The binder covered a surface of β-strands and adjoining loops on a secretion system C-terminal sorting domain-containing protein from Haliscomenobacter. The binding changes described here were estimated computationally from predicted structures, and nothing was measured.

Target sequence: MELGEIYILTEERTAVLDVKSDKPQRVSLIVQDKLGTPCFEQQINLEKGSQTLQFPVEGLKPGSYFVWLHYGNLTKMVSFKVNTSKPLKPEPKKNFLLNVKFFSW

Starting binder, 83 residues: NNDEDLDEDEEYPDELLEEANEIIIKMYNKIYAKIAKKIRKKHPKLSKKEVTNITMDIMREYRKKNAKKRMKKILRLLLKLRQ

Predicted structure:
């Protein structure tokens, strides 16, 4: 069992974890904060090979989190952080410039 | 009562959090093995997959009941050892 790094899809409010399993197996994906508070748990049937797991991060407070992938009497762990440092700035709407191209002809 | 003494806003060192997680992971792995063994002994006709599924369900309920309390207890002990 090999785990990739976790990354956040901010607009989807979803975390992504790449895994590679050497066999089909059932696993528990467990997300908890730094104090052990459970945030999310699901059981997943992995296939042999590379797969992408997703879990929601909507409503998670900014801070550090741990993900456990528990399979049989074994567990792999990876951590991630929910961003605290910058508010998203609204992007200004931009008009398409197709009218300018008409003049270039 | 003292379970609420930890400052939840404090940033603990990554090494401390990782150590606490590793201790609890080892405990859960041992409990999983004990439960699976009891199920195989009590229900010897169950397949390996059936034992796995039942054991995972029991572990899920076991973790839910006490996860935060276990983590807080281990963090408090590790913090005391650092004094």
């Amino acid at each position: 069992m090999e785990l990739g790094e976790i990354y956040i899809l901010t607009e989807e409010r979803t975390a992504v974890l790449d895994v590679k399993s050497d066999k089909p197996q059932r696993v528990s994906l467990i997300v908890q904060d730094k104090l052990g508070t459970p945030c999310f748990e699901q059981q997943i049937n992995l296939e042999k090979g590379s797969q992408t797991l997703q879990f929601p991060v909507e409503g998670l407070k900014p801070g550090s989190y741990f993900v456990w992938l528990h399979y049989g009497n074994l567990t792999k762990m990876v951590s991630f952080k929910v961003n605290t440092s910058k508010p998203l700035k609204p992007e200004p709407k931009k008009n398409f410039l197709l009218n300018v191209k008409f003049f270039s002809w | 009562n003292n379970d609420e003494d930890l400052d939840e806003d404090e940033e603990y060192p990554d090494e401390l959090l990782e150590e606490a997680n590793e201790i609890i992971i080892k405990m859960y792995n041992k409990i999983y093995a004990k439960i699976a063994k009891k199920i195989r002994k009590k229900h010897p006709k169950l397949s390996k997959k059936e034992v796995t599924n039942i054991t995972m369900d029991i572990m899920r309920e076991y973790r839910k009941k006490n996860a935060k309390k276990r983590m807080k207890k281990i963090l408090r002990l590790l913090l005391k050892l650092r004094q």

The binder's first helix lay across target Phe66, Trp68 and Met77 and reached the loop around Asn73. Its second helix crossed the strands bearing target Arg26 and Glu41, while its N-terminal loop met target Lys34. All mutations were in the binder, and each mutant was built on the best design so far.

## Mutant 1: N29T and M56L

Asn29, in the first helix, hydrogen-bonded to target Asn73 and Thr75. Met56, in the second, rested on target Arg26, Val27, Ser28 and Gln43. With both replaced, predicted affinity fell sharply. No reliable pose emerged, and the branched replacements may have fitted these sites poorly.

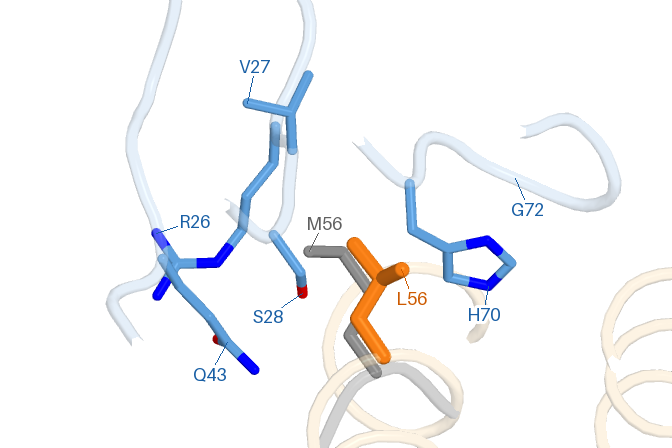
M56L overlaid on the earlier pose near target Arg26 and Ser28, with the old side chain gray, the new orange and target residues blue. Here and below, any dashes link polar atoms that lie close in one sampled model; the text goes by what most predictions agree on, which may be fewer bonds.

## Mutant 2: E18D and A67P

Glu18, in the first helix, lay against target Phe66, and Ala67, in the second, against target Pro38. The mutant was a weaker predicted binder than the starting design. The shorter Asp18 only grazed the target. Pro67 kept its contact but may have distorted the helix, where Met56 and Met71 lost packing.

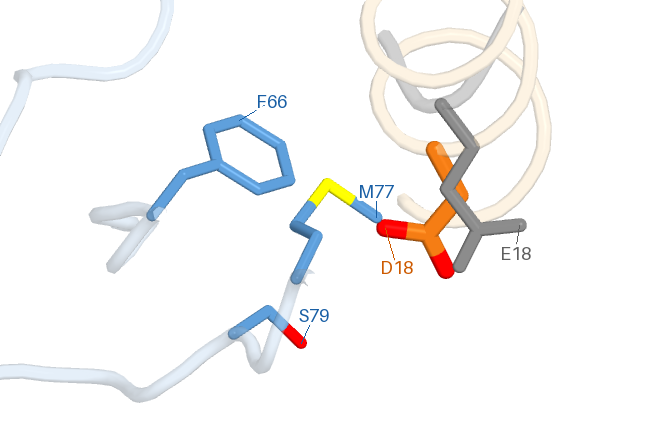
E18D beside target Phe66, Met77 and Ser79.

## Mutant 3: E8P and Y32K

The backbone of Glu8, in the N-terminal loop, hydrogen-bonded to target Lys34. Tyr32, in the first helix, covered target His70, Gly72 and Asn73. The pair amounted to a large loss for predicted binding. The complex could not be modelled confidently; proline lacks a backbone NH and lysine a flat ring, and either might have mattered.

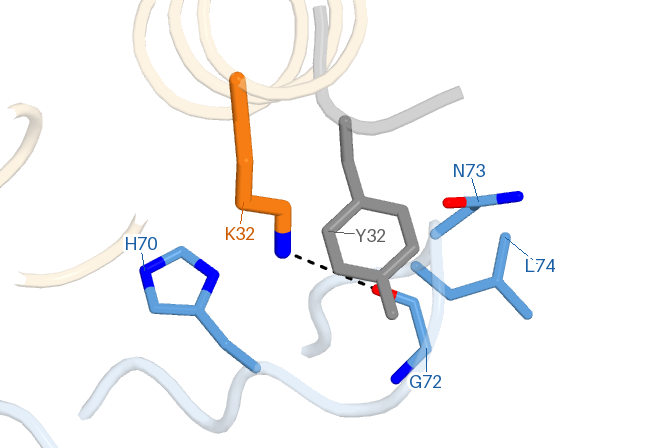
Y32K near target His70, Gly72 and Asn73.

## Mutant 4: E10D and L17G

Loop residue Glu10 also made a backbone hydrogen bond to target Lys34, and Leu17, in the first helix, sat against target Lys34 and Phe66. With these mutations, computed affinity dropped steeply. The placement became uncertain, plausibly because glycine removed a hydrophobic contact and loosened the helix.

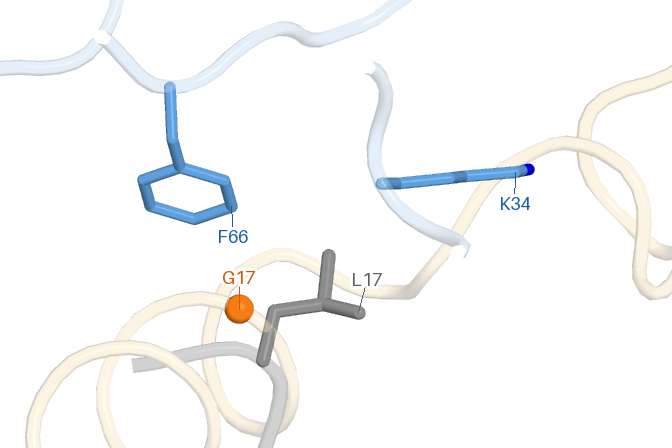
L17G overlaid on the earlier pose at target Lys34 and Phe66.

## Mutant 5: M56P and D57W

Met56 spanned the target strands around Ser28, while neighboring Asp57 brushed target Gln43. This mutant was predicted to bind less well than the starting design. The pose shifted, Pro56 scarcely reached the surface and Trp57 found no stable partner. A mid-helix proline probably disturbed the packing.

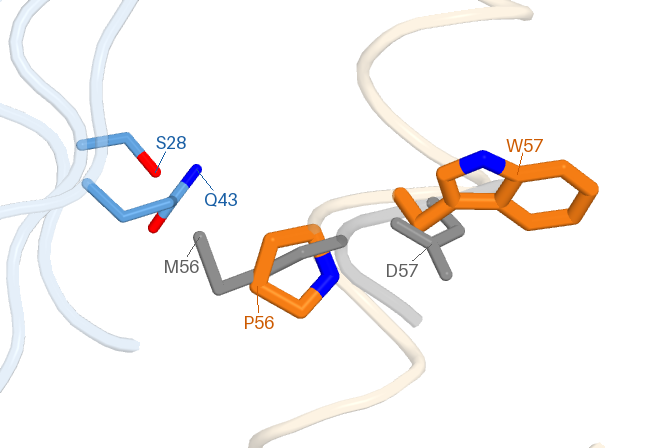
M56P and D57W near target Ser28 and Gln43, with the old binder overlaid on the new pose.

## Mutant 6: D9N and R63V

Loop residue Asp9 lightly touched target Lys34. Arg63, in the second helix, leaned on target Ile30 and formed a salt bridge with target Glu41. The mutations were a setback for predicted binding. Val63 retained Ile30 but could not pair with Glu41, a likely cost, and binder Asn21 lost its hydrogen bond to target Trp68.

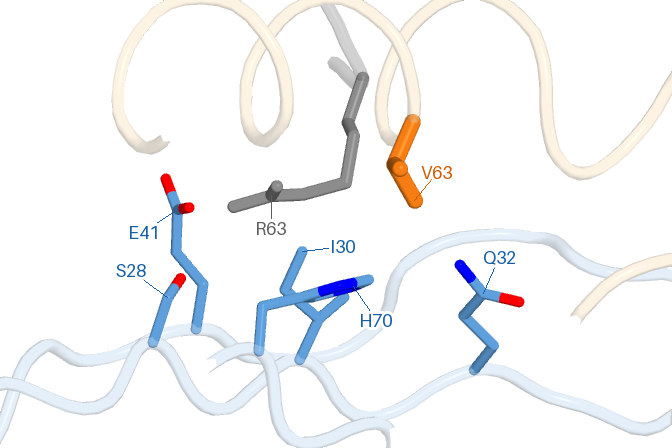
R63V near target Ile30 and Glu41.

## Mutant 7: N29D and A67T

Asn29 contacted target Asn73, Leu74 and Thr75, and Ala67 touched target Pro38. With both mutations introduced, predicted affinity rose. Asp29 hydrogen-bonded to both the backbone and side chain of Thr75, as suits a carboxylate acceptor. Thr67 settled against target Gly36, and binder Arg63 gained contact with target Trp68. Either mutation could have been responsible, and both were carried forward.

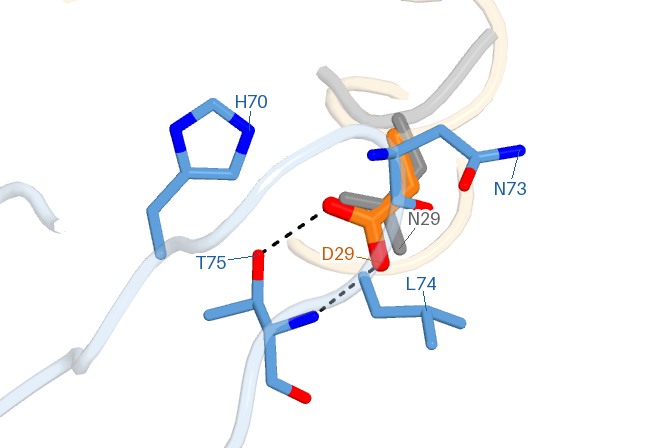
N29D beside target Asn73, Leu74 and Thr75.

## Mutant 8: E18M and T67A

Glu18 now touched target Phe66 and Met77, and Thr67 rested on target Gly36. The mutant was a weaker computed binder than mutant 7. Met18 kept both contacts, whereas Ala67 only skimmed the target loop. This suggested a contribution from threonine's extra bulk, without isolating it.

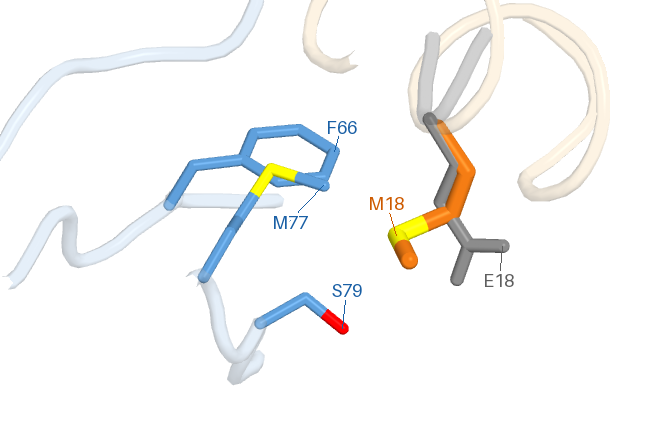
E18M beside target Phe66 and Met77.

## Mutant 9: L6F and K68L

Leu6, in the N-terminal loop, grazed target Leu35, and Lys68, in the second helix, grazed target Leu35, Gly36 and Thr37. The pair counted against predicted binding. Neither replacement packed firmly, and binder Glu8 lost its backbone bond to target Lys34, perhaps because the loop moved.

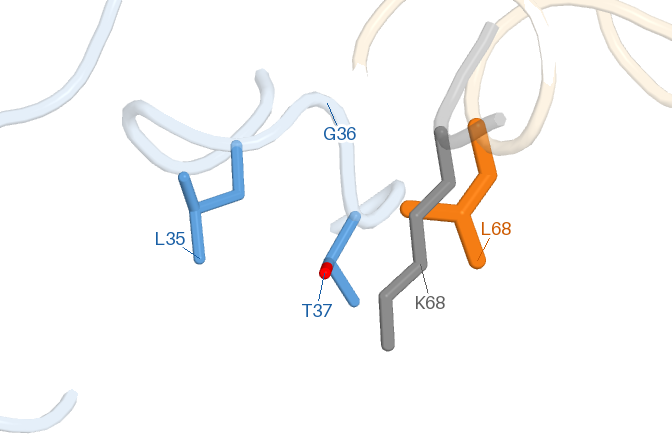
K68L near target Leu35, Gly36 and Thr37.

## Mutant 10: E11H and M71L

Loop residue Glu11 made slight contact with target Lys34, and Met71, in the second helix, covered target Leu35 and Gly36. With these changes, predicted affinity held steady. Leu71 kept Leu35, and binder Tyr12 also reached it, possibly offsetting the loss of both the loop's backbone bonds to Lys34. Mutant 7 remained the best design so far.

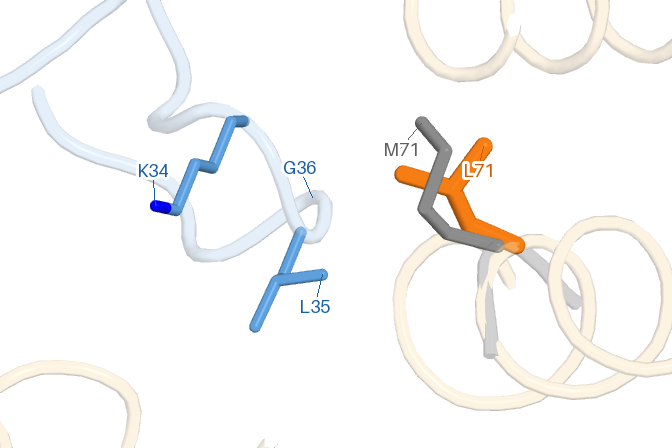
M71L near target Leu35 and Gly36.

## Mutant 11: L17D and R63H

Leu17 lay on target Lys34 and Phe66, while Arg63 contacted target Ile30, Trp68 and Glu41. The mutant was a far weaker predicted binder than mutant 7, with no dependable pose. Aspartate probably suited the aromatic surface poorly, and histidine lacked arginine's reach and reliable charge.

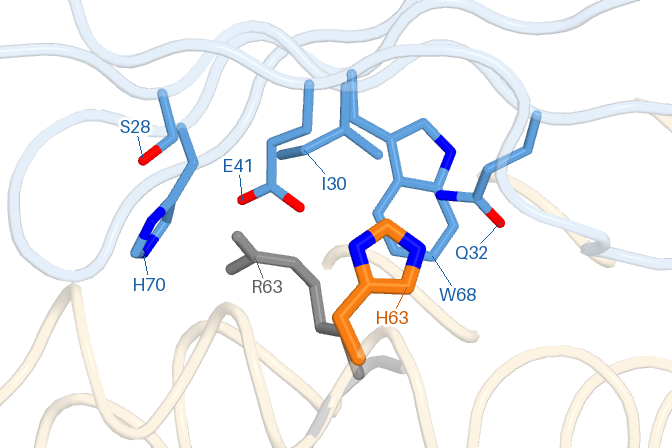
R63H overlaid on the earlier pose near target Ile30, Glu41 and Trp68.

## Mutant 12: I25Q and D57T

Ile25, in the first helix, nestled against target Trp68, Thr75 and Met77, whereas Asp57 hardly met target Gln43. The pair was a major loss for computed binding. The binder could not be placed confidently, most plausibly because a polar amide now faced a largely hydrophobic patch.

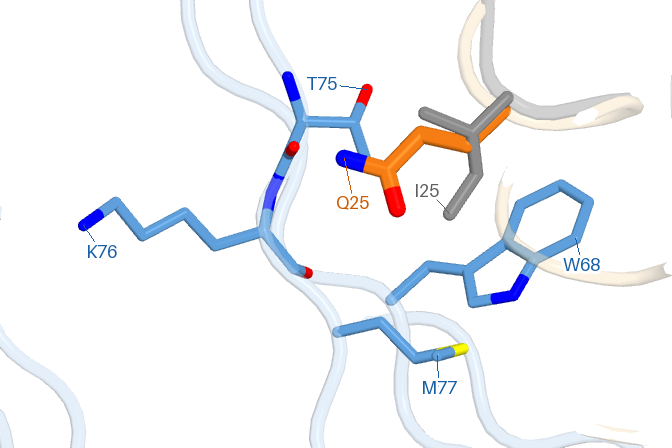
I25Q overlaid on the earlier pose near target Trp68, Thr75 and Met77.

## Mutant 13: N21D and M71F

Asn21, in the first helix, sat among target Phe66, Trp68 and Met77 and hydrogen-bonded to Trp68. Met71 covered target Leu35 and Gly36. With both replaced, predicted affinity fell greatly, and the pose was unresolved. Burying a charge at position 21 or crowding position 71 could each explain this.

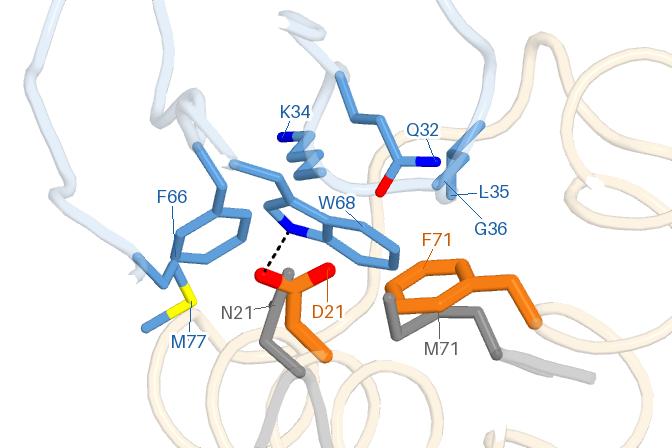
N21D and M71F near target Leu35, Phe66 and Trp68.

## Mutant 14: N21M and N53W

Asn21 supplied the hydrogen bond to target Trp68, and Asn53, in the second helix, brushed target Arg26. The mutant was expected to bind more weakly than mutant 7. Met21 kept the packing without the bond, suggesting that filling the site was insufficient. Trp53 reached Arg26, but binder Met56 lost that contact.

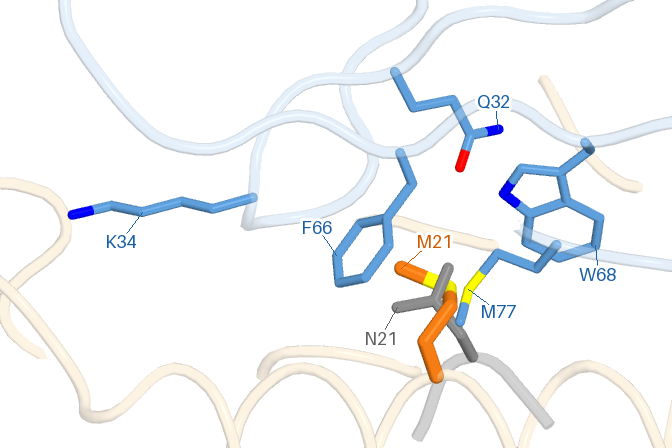
N21M among target Phe66, Trp68 and Met77.

## Mutant 15: L6F and M56Q

Leu6 was at the fringe of target Leu35, and Met56 lay across target Arg26, Val27, Ser28 and Gln43. The mutations were a heavy loss for predicted binding. Phe6 made no lasting contact, and Gln56 only grazed Ser28 and Gln43. L6F had accompanied a smaller decline in mutant 9, pointing tentatively to the loss of methionine's nonpolar packing.

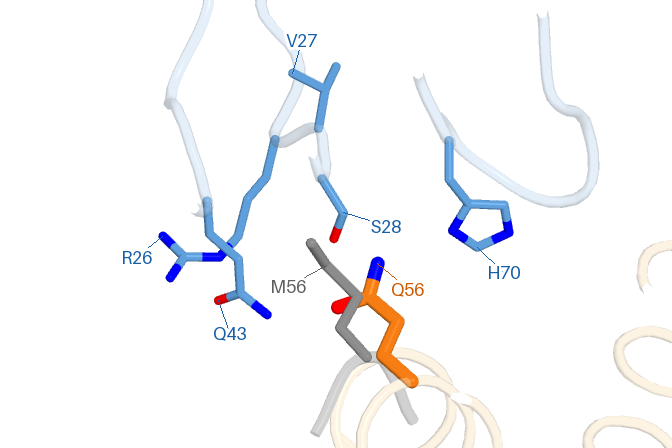
M56Q near target Arg26, Ser28 and Gln43.

## Mutant 16: Y32E and K68L

Tyr32 covered target His70, Gly72 and Asn73, and Lys68 skirted the target's Leu35 loop. With both mutations, modelled affinity was about unchanged. Glu32 hydrogen-bonded to His70, and Leu68 packed against target Leu35 and Thr37, perhaps compensating for the missing ring. Neither was retained.

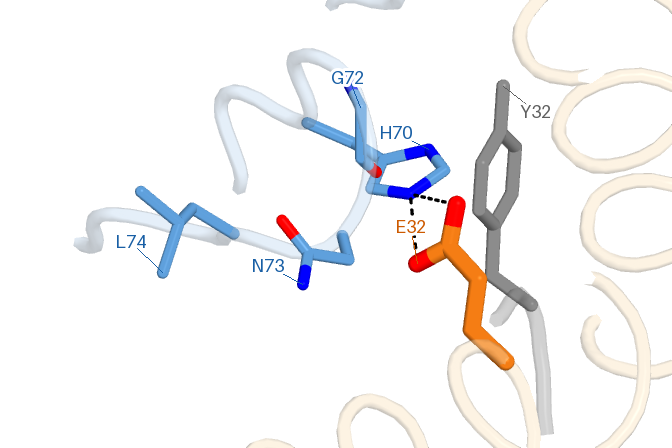
Y32E beside target His70 and Asn73.

## Mutant 17: L17I and Y32K

Leu17 contacted target Lys34 and Phe66, and Tyr32 lay over target His70. The mutant was a much weaker predicted binder than mutant 7 and had no credible pose. Both mutants containing Lys32 had now fared this way, unlike the one with Glu32. Positive charge may be unwelcome there, although isoleucine's different shape could also have contributed.

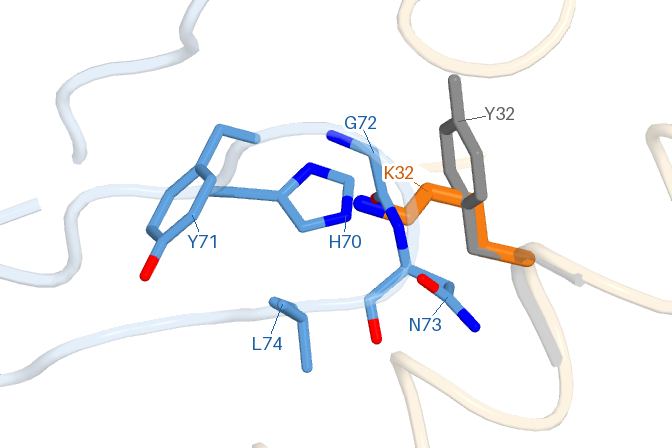
Y32K overlaid on the earlier pose near target His70 and Asn73.

## Mutant 18: N21E and D29K

Asn21 hydrogen-bonded to target Trp68, and Asp29 to target Thr75. The pair was a severe loss for predicted binding, leaving the pose uncertain. Glu21 would bring charge into the aromatic patch, and Lys29 could not accept hydrogen bonds as aspartate had.

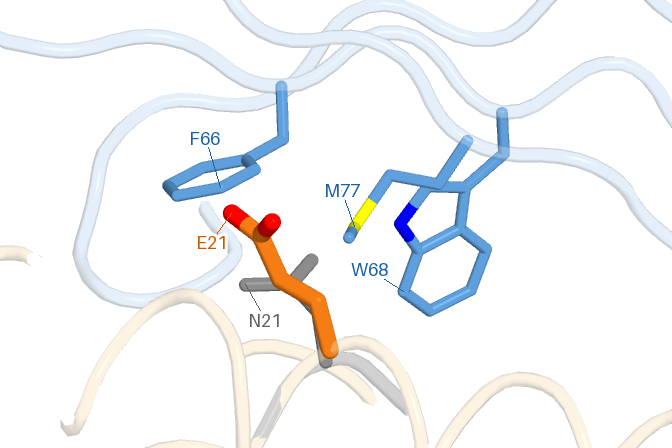
N21E overlaid on the earlier pose among target Phe66, Trp68 and Met77.

## Mutant 19: E18K and K68A

Glu18 touched target Phe66 and Met77, while Lys68 had only glancing contact with the target's Leu35 loop. With these mutations introduced, predicted affinity rose. Lys18 lay against Met77, Ala68 remained peripheral, and binder Met59 gained contact with target His70. The contacts did not clearly explain the gain or assign it to either mutation. Both were kept.

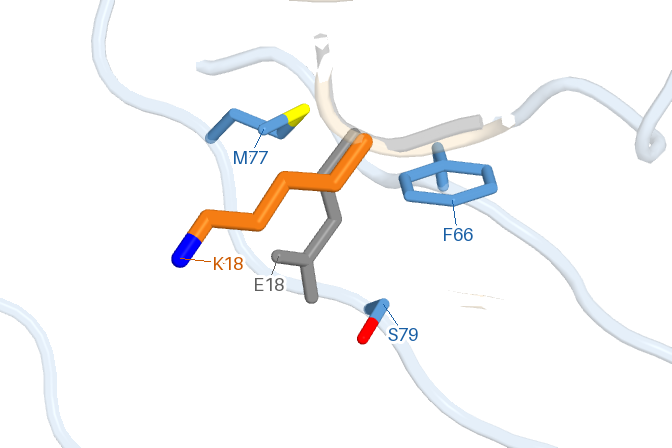
E18K near target Phe66, Met77 and Ser79.

## What the predictions favored

Mutant 19 was the best design overall, carrying E18K, N29D, A67T and K68A. Its interface was modelled confidently, and its predicted binding far exceeded that of the starting design.

Final binder: NNDEDLDEDEEYPDELLKEANEIIIKMYDKIYAKIAKKIRKKHPKLSKKEVTNITMDIMREYRKKNTAKRMKKILRLLLKLRQ

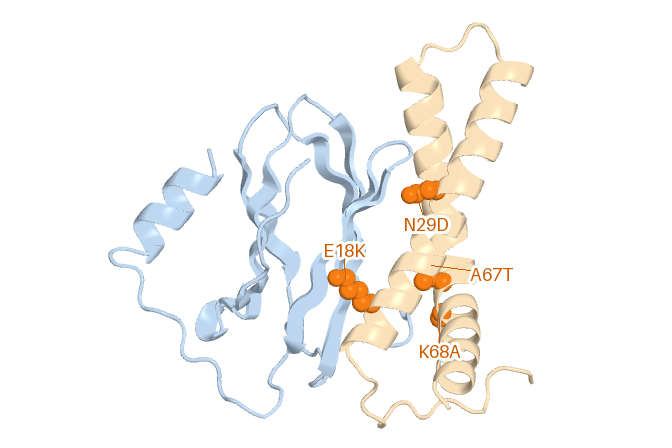
The final complex, with the target pale blue, the binder pale orange and side chains differing from the start as orange spheres.

Because mutations came in pairs, preferences at single positions remained inferences. On the first helix, the predictions favored hydrophobic Leu17 and Ile25 flanking a neutral, hydrogen-bonding Asn21 over target Phe66, Trp68 and Met77. They also favored an acceptor such as Asp29 facing target Thr75, and tyrosine or possibly glutamate at position 32 beside target His70.

On the second helix, they favored a long, nonpolar Met56 near target Arg26 and Val27, a positively charged Arg63 reaching target Glu41, and Thr67 with methionine or leucine at position 71 against the target's Leu35 loop. The changes to avoid were acidic residues at binder positions 17 and 21, polar replacements at 25 and 56, lysine at 29 and 32, and proline or glycine at helical contact sites.